Student: The binder's two helices meet over a phenylalanine of the target, a BlaI/MecI/CopY family transcriptional regulator from Gammaproteobacteria.

The target reads: MSMRLSEFELEVMQLFWSQPRLSAPEAHAQLGEDKGVTYSTIKTIIDRLEKKGALQRQAKQGRTIYYQANIQPQAIQKPMLRSFIAKVFGGKRDSLLVHLMEDEPLNADDIAYLEQILEKKKKQLSDTSHSKSASKVKGVSKEKGVSKENIRLKPKES

The starting minibinder reads: NNSEENKALLRLLKKLLEILEEILEEYREMAEESPDSEAAIEKYEELIYDAKQIITILKFIIASQ

Tutor: That is the target's Phe84. All structures and binding effects here are computed, with no experimental test.

Student: Take Ala8Arg with Leu47Tyr. The binder's Ala8 touches the target's Ile111, and Leu47 lies against Phe84, Lys87 and Val88.

Tutor: Predicted affinity holds steady, so the starting design remains the current lead. Arg8 adds a salt bridge to Glu115, while Tyr47 hydrogen-bonds to Lys87's backbone but leaves Phe84. Gains and losses may cancel.

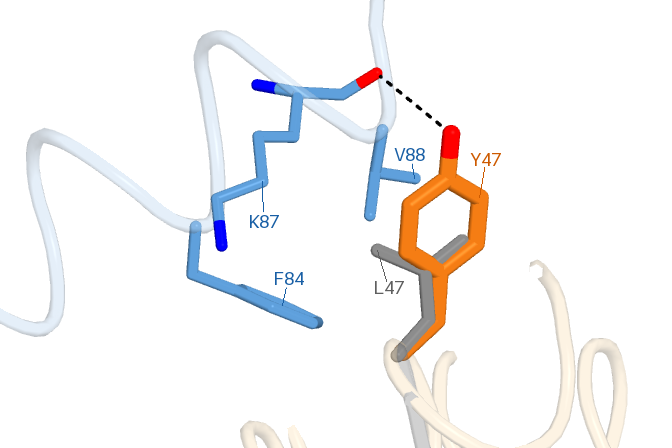
Leu47Tyr beside Phe84, Lys87 and Val88, with the old side chain gray, the new orange and target residues blue. Each close-up shows one of several predicted models, with close polar atoms joined by dashes; the text counts only contacts that most of the models share.

Student: What about Tyr49Arg? The tyrosine grazes target residues Arg4 through Glu7.

Tutor: Predicted affinity is essentially unchanged. Arginine finds no lasting partner, and the tyrosine probably contributed little.

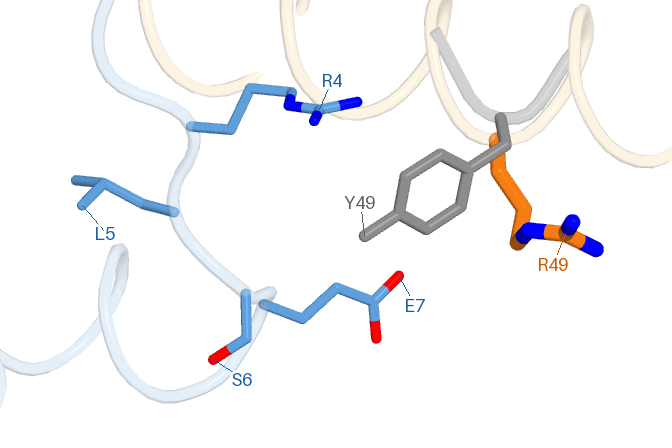
Tyr49Arg near target Arg4, Leu5, Ser6 and Glu7.

Student: Now Leu20Tyr, Glu46Leu, Asp50Asn and Phe60Gly together. Leu20 touches the target's Phe84, Glu46 has no regular partner, Asp50 pairs with Arg4 and Lys87, and Phe60 covers Gln14, Trp17 and Pro73.

Tutor: Predicted affinity falls sharply, and the binder cannot be placed reliably. Losing both a negative charge and an aromatic ring could be costly, but no single replacement can be blamed.

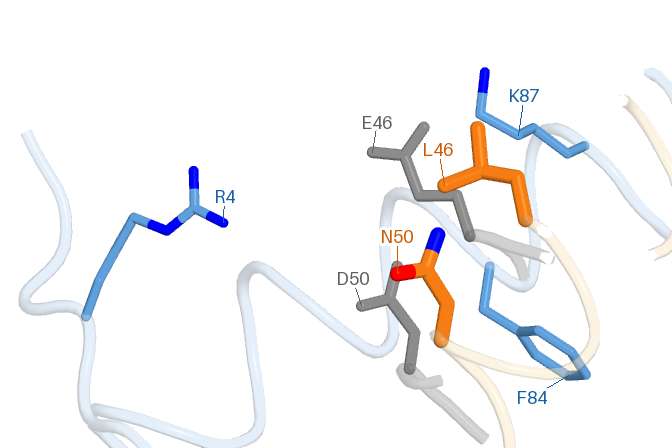
Asp50Asn and Glu46Leu with target Arg4, Phe84 and Lys87.

Student: And Leu16Ile? That leucine, in the first helix, contacts the target's Phe84 and Leu118.

Tutor: Predicted affinity rises, making this mutant the current lead. The binder shifts, and Ile16 sits against Phe84 and Phe89, while its Lys15 pairs with the target's Asp110 and its Ile19 reaches Leu100. Branching nearer the backbone may suit those aromatic rings better.

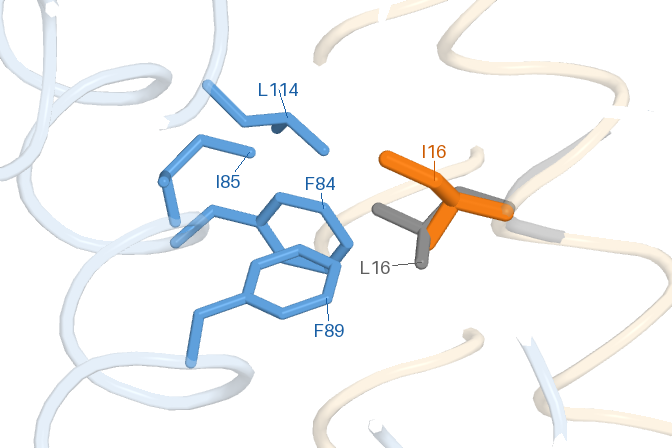
Leu16Ile among target Phe84, Ile85, Phe89 and Leu114.

Student: Suppose we add Lys15Arg, Leu20Asn, Tyr27Met and Ile61Pro. Lys15 meets the target's Leu106 and Asp110, Leu20 meets Phe84 and Leu96, Tyr27 has no stable contact, and Ile61 meets Pro73, Gln74 and Gln77.

Tutor: There is a large decrease in predicted affinity, with no trustworthy binding arrangement. Asparagine puts a polar group on a hydrophobic face and proline disrupts helices, so either might contribute.

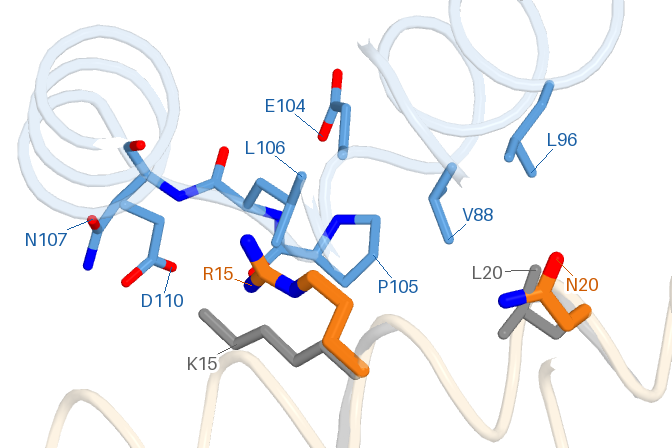
Lys15Arg and Leu20Asn with target Val88, Leu96, Leu106 and Asp110.

Student: How does Glu22Trp fare? The glutamate sits near the target's Asp103, another negative charge.

Tutor: Predicted affinity stays level, and the current lead stands. Tryptophan only brushes Leu125, and the binder moves, breaking its Lys15 salt bridge to Asp110. That may offset any relief from repulsion.

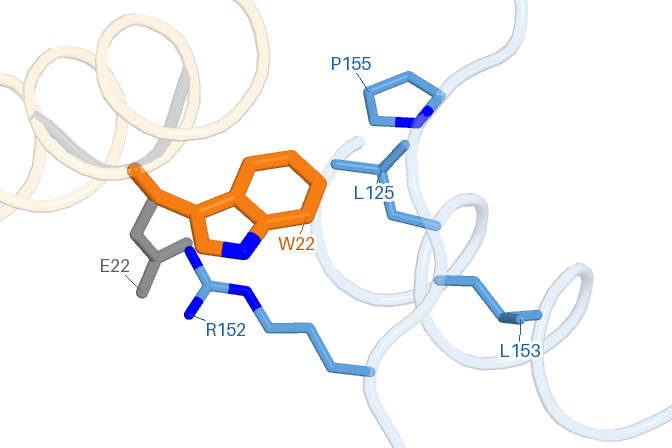
Glu22Trp near target Leu125, Arg152, Leu153 and Pro155.

Student: Consider Leu12Ala with Ile61Val. Leu12 rests on the target's Leu106, Asp110 and Leu114, and Ile61 on Pro73, Gln74 and Gln77.

Tutor: Predicted affinity decreases. Ala12 touches Ile111 instead, Val61 hardly reaches the target, and the binder's Leu13 comes away from Leu81 and Phe84. Both smaller side chains may leave gaps.

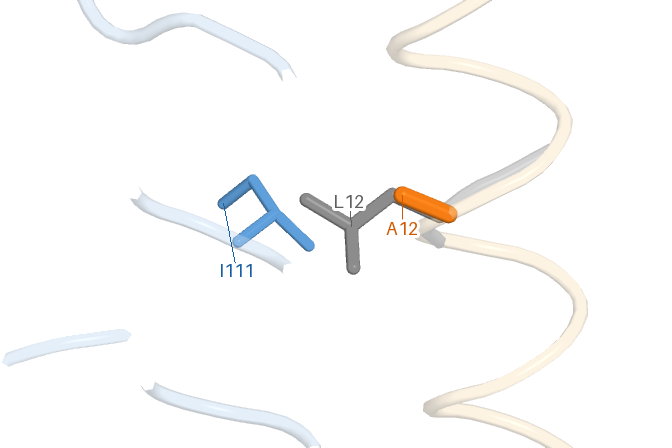
Leu12Ala beside target Ile111.

Student: And Leu12Tyr alone, starting from those same leucine contacts?

Tutor: Here too, predicted affinity falls. Tyr12 lies on Ala108, Ile111 and Ala112, and the binder's Leu9 and Leu13 both lose the target's Leu81. Position 12 seems to prefer a medium aliphatic side chain.

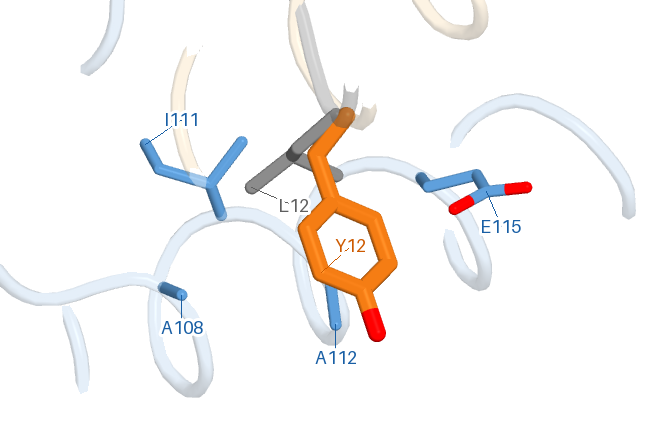
Leu12Tyr with target Ala108, Ile111, Ala112 and Glu115.

Student: What of Glu22Pro with Phe60Ala? Glu22 is still near the target's Asp103, and Phe60 touches Trp17 and Pro73.

Tutor: This pair lowers predicted affinity. Pro22 has no consistent partner, and Ala60 keeps Trp17 but loses Pro73. A strained first helix or the missing ring could explain it.

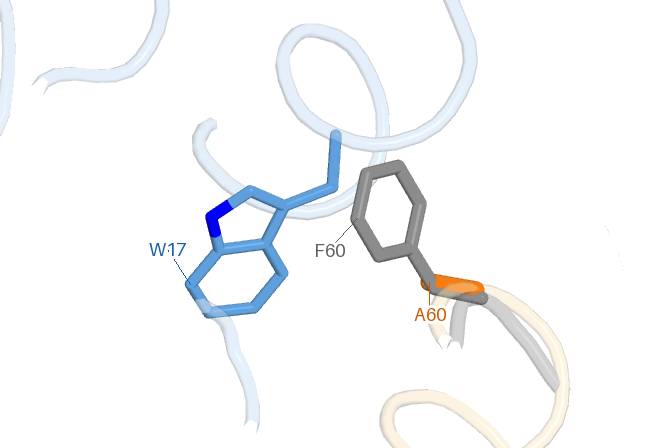
Phe60Ala beside target Trp17.

Student: Next are Ala51Tyr and Gln53Val, in the second helix. Ala51 faces the target's Phe84, and Gln53 touches Met80.

Tutor: Predicted affinity falls steeply, and no convincing complex emerges. Tyrosine may be too bulky where alanine fits against Phe84, though valine, a poor helix former, could share responsibility.

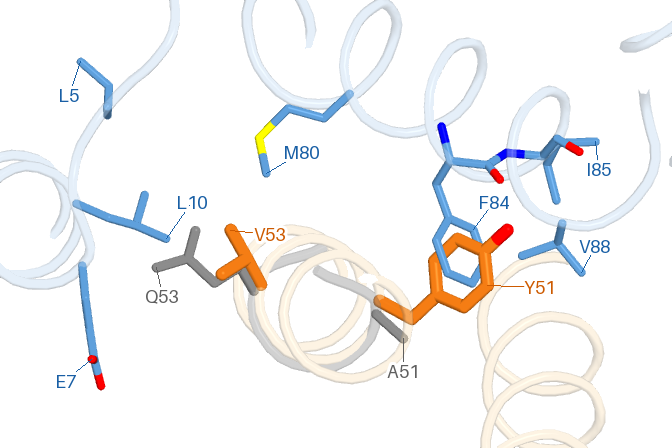
Gln53Val and Ala51Tyr with target Leu10, Met80, Phe84 and Val88.

Student: Then Ser34Asp with Gln53Met? Ser34 is in a loop, making no regular target contact, and Gln53 again starts on Met80.

Tutor: Predicted affinity increases, and this becomes the current lead, keeping Ile16. Met53 spans the target's Glu7, Leu10 and Met80, while Asp34 stays unpaired. Methionine's long, flexible, nonpolar chain plausibly suits that patch, but its effect isn't isolated. The binder also shifts, bringing its Glu5 onto Asn107 and Ala108.

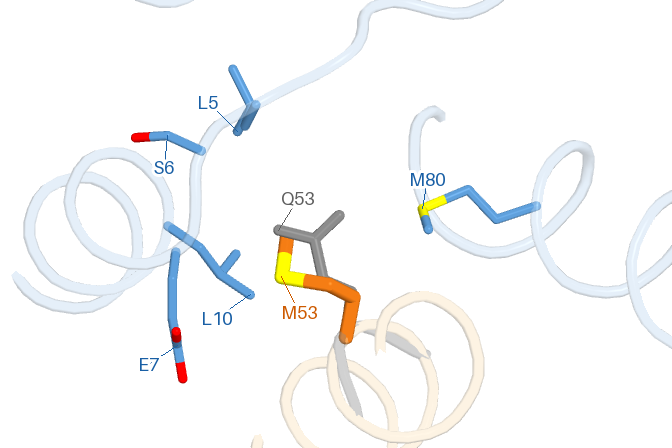
Gln53Met with target Leu5, Glu7, Leu10 and Met80.

Student: What does Lys43Phe do? The lysine has no settled partner on the target.

Tutor: Predicted affinity scarcely moves, so the lysine stays. Phenylalanine reaches Leu153 near the target's C-terminus, apparently a contact of little value.

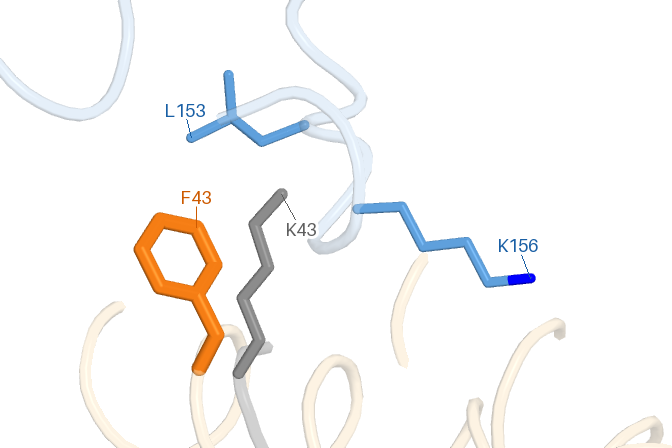
Lys43Phe near target Leu153 and Lys156.

Student: And Leu13Gly, where the leucine leans on the target's Phe84?

Tutor: That single replacement brings a large fall in predicted affinity. Gly13 loses the contact and the binder slides. Glycine probably both empties a hydrophobic space and loosens the helix.

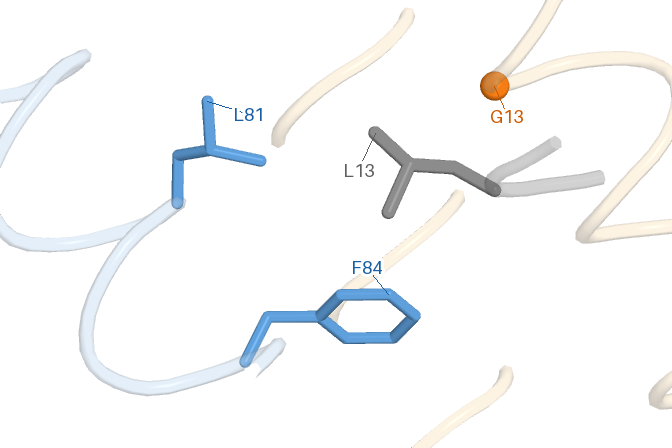
Leu13Gly with target Leu81 and Phe84.

Student: How about Tyr49Phe with Thr56Arg? Tyr49 now hydrogen-bonds to the backbone of the target's Leu5, and Thr56 touches Leu10.

Tutor: Predicted affinity is about the same, and neither is kept. Phe49 loses the hydrogen bond, while Arg56 retains Leu10 and forms salt bridges with Glu7 and Glu11. Such pairs may earn little when water competes for them.

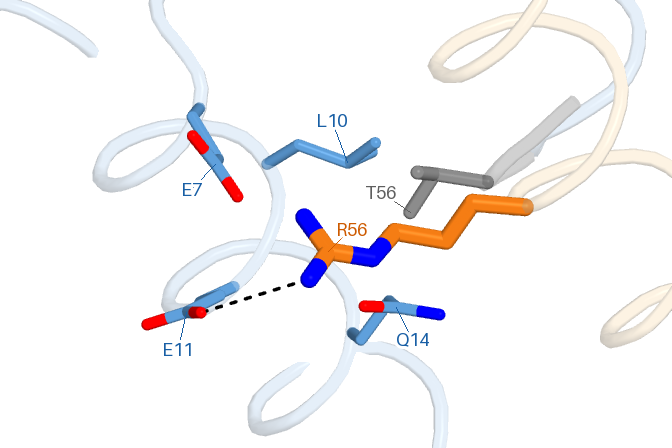
Thr56Arg with target Glu7, Leu10, Glu11 and Gln14.

Student: Take Glu5Trp with Leu47Gly. Glu5 touches the target's Asn107 and hydrogen-bonds to Ala108's backbone, and Leu47 lies on Phe84 and Lys87.

Tutor: Predicted affinity decreases greatly. The binder repositions, with Trp5 on Pro105 and Leu106 and Gly47 only skimming Phe84. Since tyrosine was tolerated at 47, lost bulk or helix stability there is a plausible cause, though tryptophan may also matter.

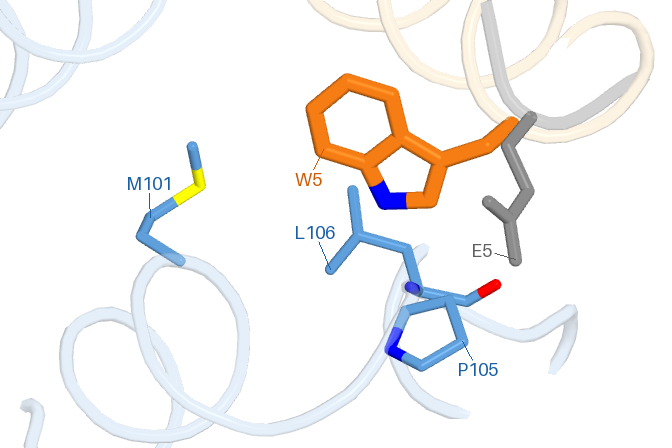
Glu5Trp with target Met101, Pro105 and Leu106.

Student: What about Ala8Arg, Leu9Gln, Leu12Ile and Ile19Leu together? Ala8 touches the target's Ile111, Leu9 touches Leu81 and Ile111, Leu12 touches Ile111, Leu114 and Glu115, and Ile19 touches Leu118 and Lys122.

Tutor: Predicted affinity rises, giving a new current lead. The binder resettles, with Arg8 forming a salt bridge to Asp110 and a hydrogen bond to Asp109's backbone. Gln9 hydrogen-bonds to Gln77 and Tyr113, Ile12 fits against Asp110, Tyr113 and Leu114, and Leu19 reaches Leu100 and Pro105. Polar and nonpolar partners appear well matched, but the credit is shared, and Ala8Arg gave no net gain in its earlier pairing.

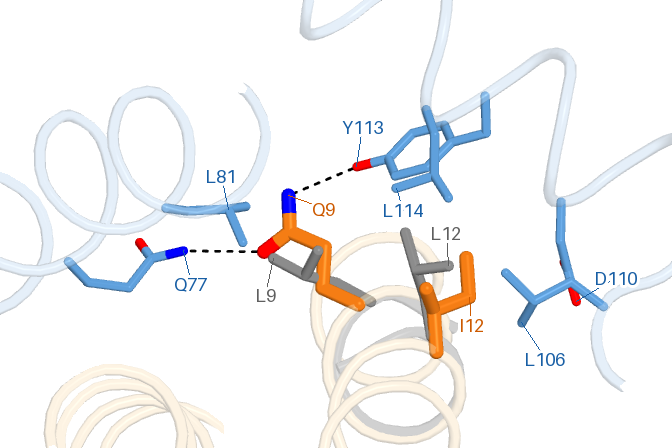
Leu12Ile and Leu9Gln with target Gln77, Leu81, Asp110, Tyr113 and Leu114.

Student: Which design is best overall?

Tutor: That one, with predicted affinity far above the start. It carries Ala8Arg, Leu9Gln, Leu12Ile, Leu16Ile, Ile19Leu, Ser34Asp and Gln53Met.

Its sequence is: NNSEENKRQLRILKKILELLEEILEEYREMAEEDPDSEAAIEKYEELIYDAKMIITILKFIIASQ

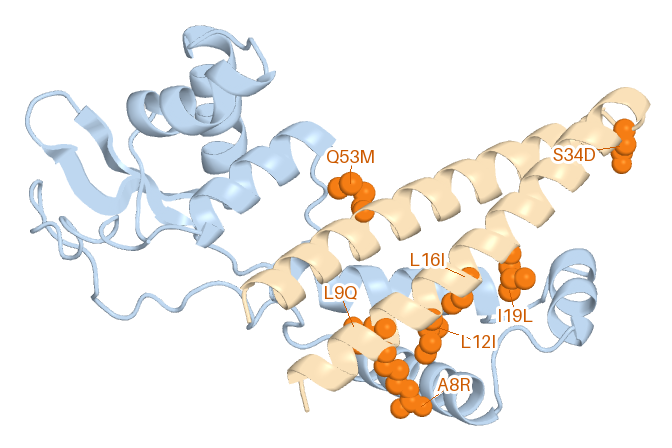
The final complex, with the target pale blue, the binder pale orange and changed side chains as orange spheres.

Student: So what does this target want from a binder?

Tutor: The predictions favor a hydrophobic center around the target's Phe84, supplied by the binder's Leu13, Ile16, Leu20, Leu47, Ile54 and a small Ala51. The evidence is most direct for Leu13 and Ile16. Medium aliphatic side chains at 12 and 19 extend that surface to Leu114 and Leu100. Along the second helix, Met53, Ile57, Phe60 and Ile61 cover the patch that includes the target's Leu10, Trp17, Pro73 and Met80.

At the edges, the predictions favor matched polar groups, with the binder's Asp50 facing Arg4 and Lys87, its Arg8 facing Asp110, and its Gln9 facing Gln77 and Tyr113. They disfavor glycine at 13 and tyrosine at 12. Combined replacements also caution against glycine or proline in the helices, bulk at 51 and shrinking Phe60. Extra peripheral contacts, as at 43 and 56, bring no clear predicted gain.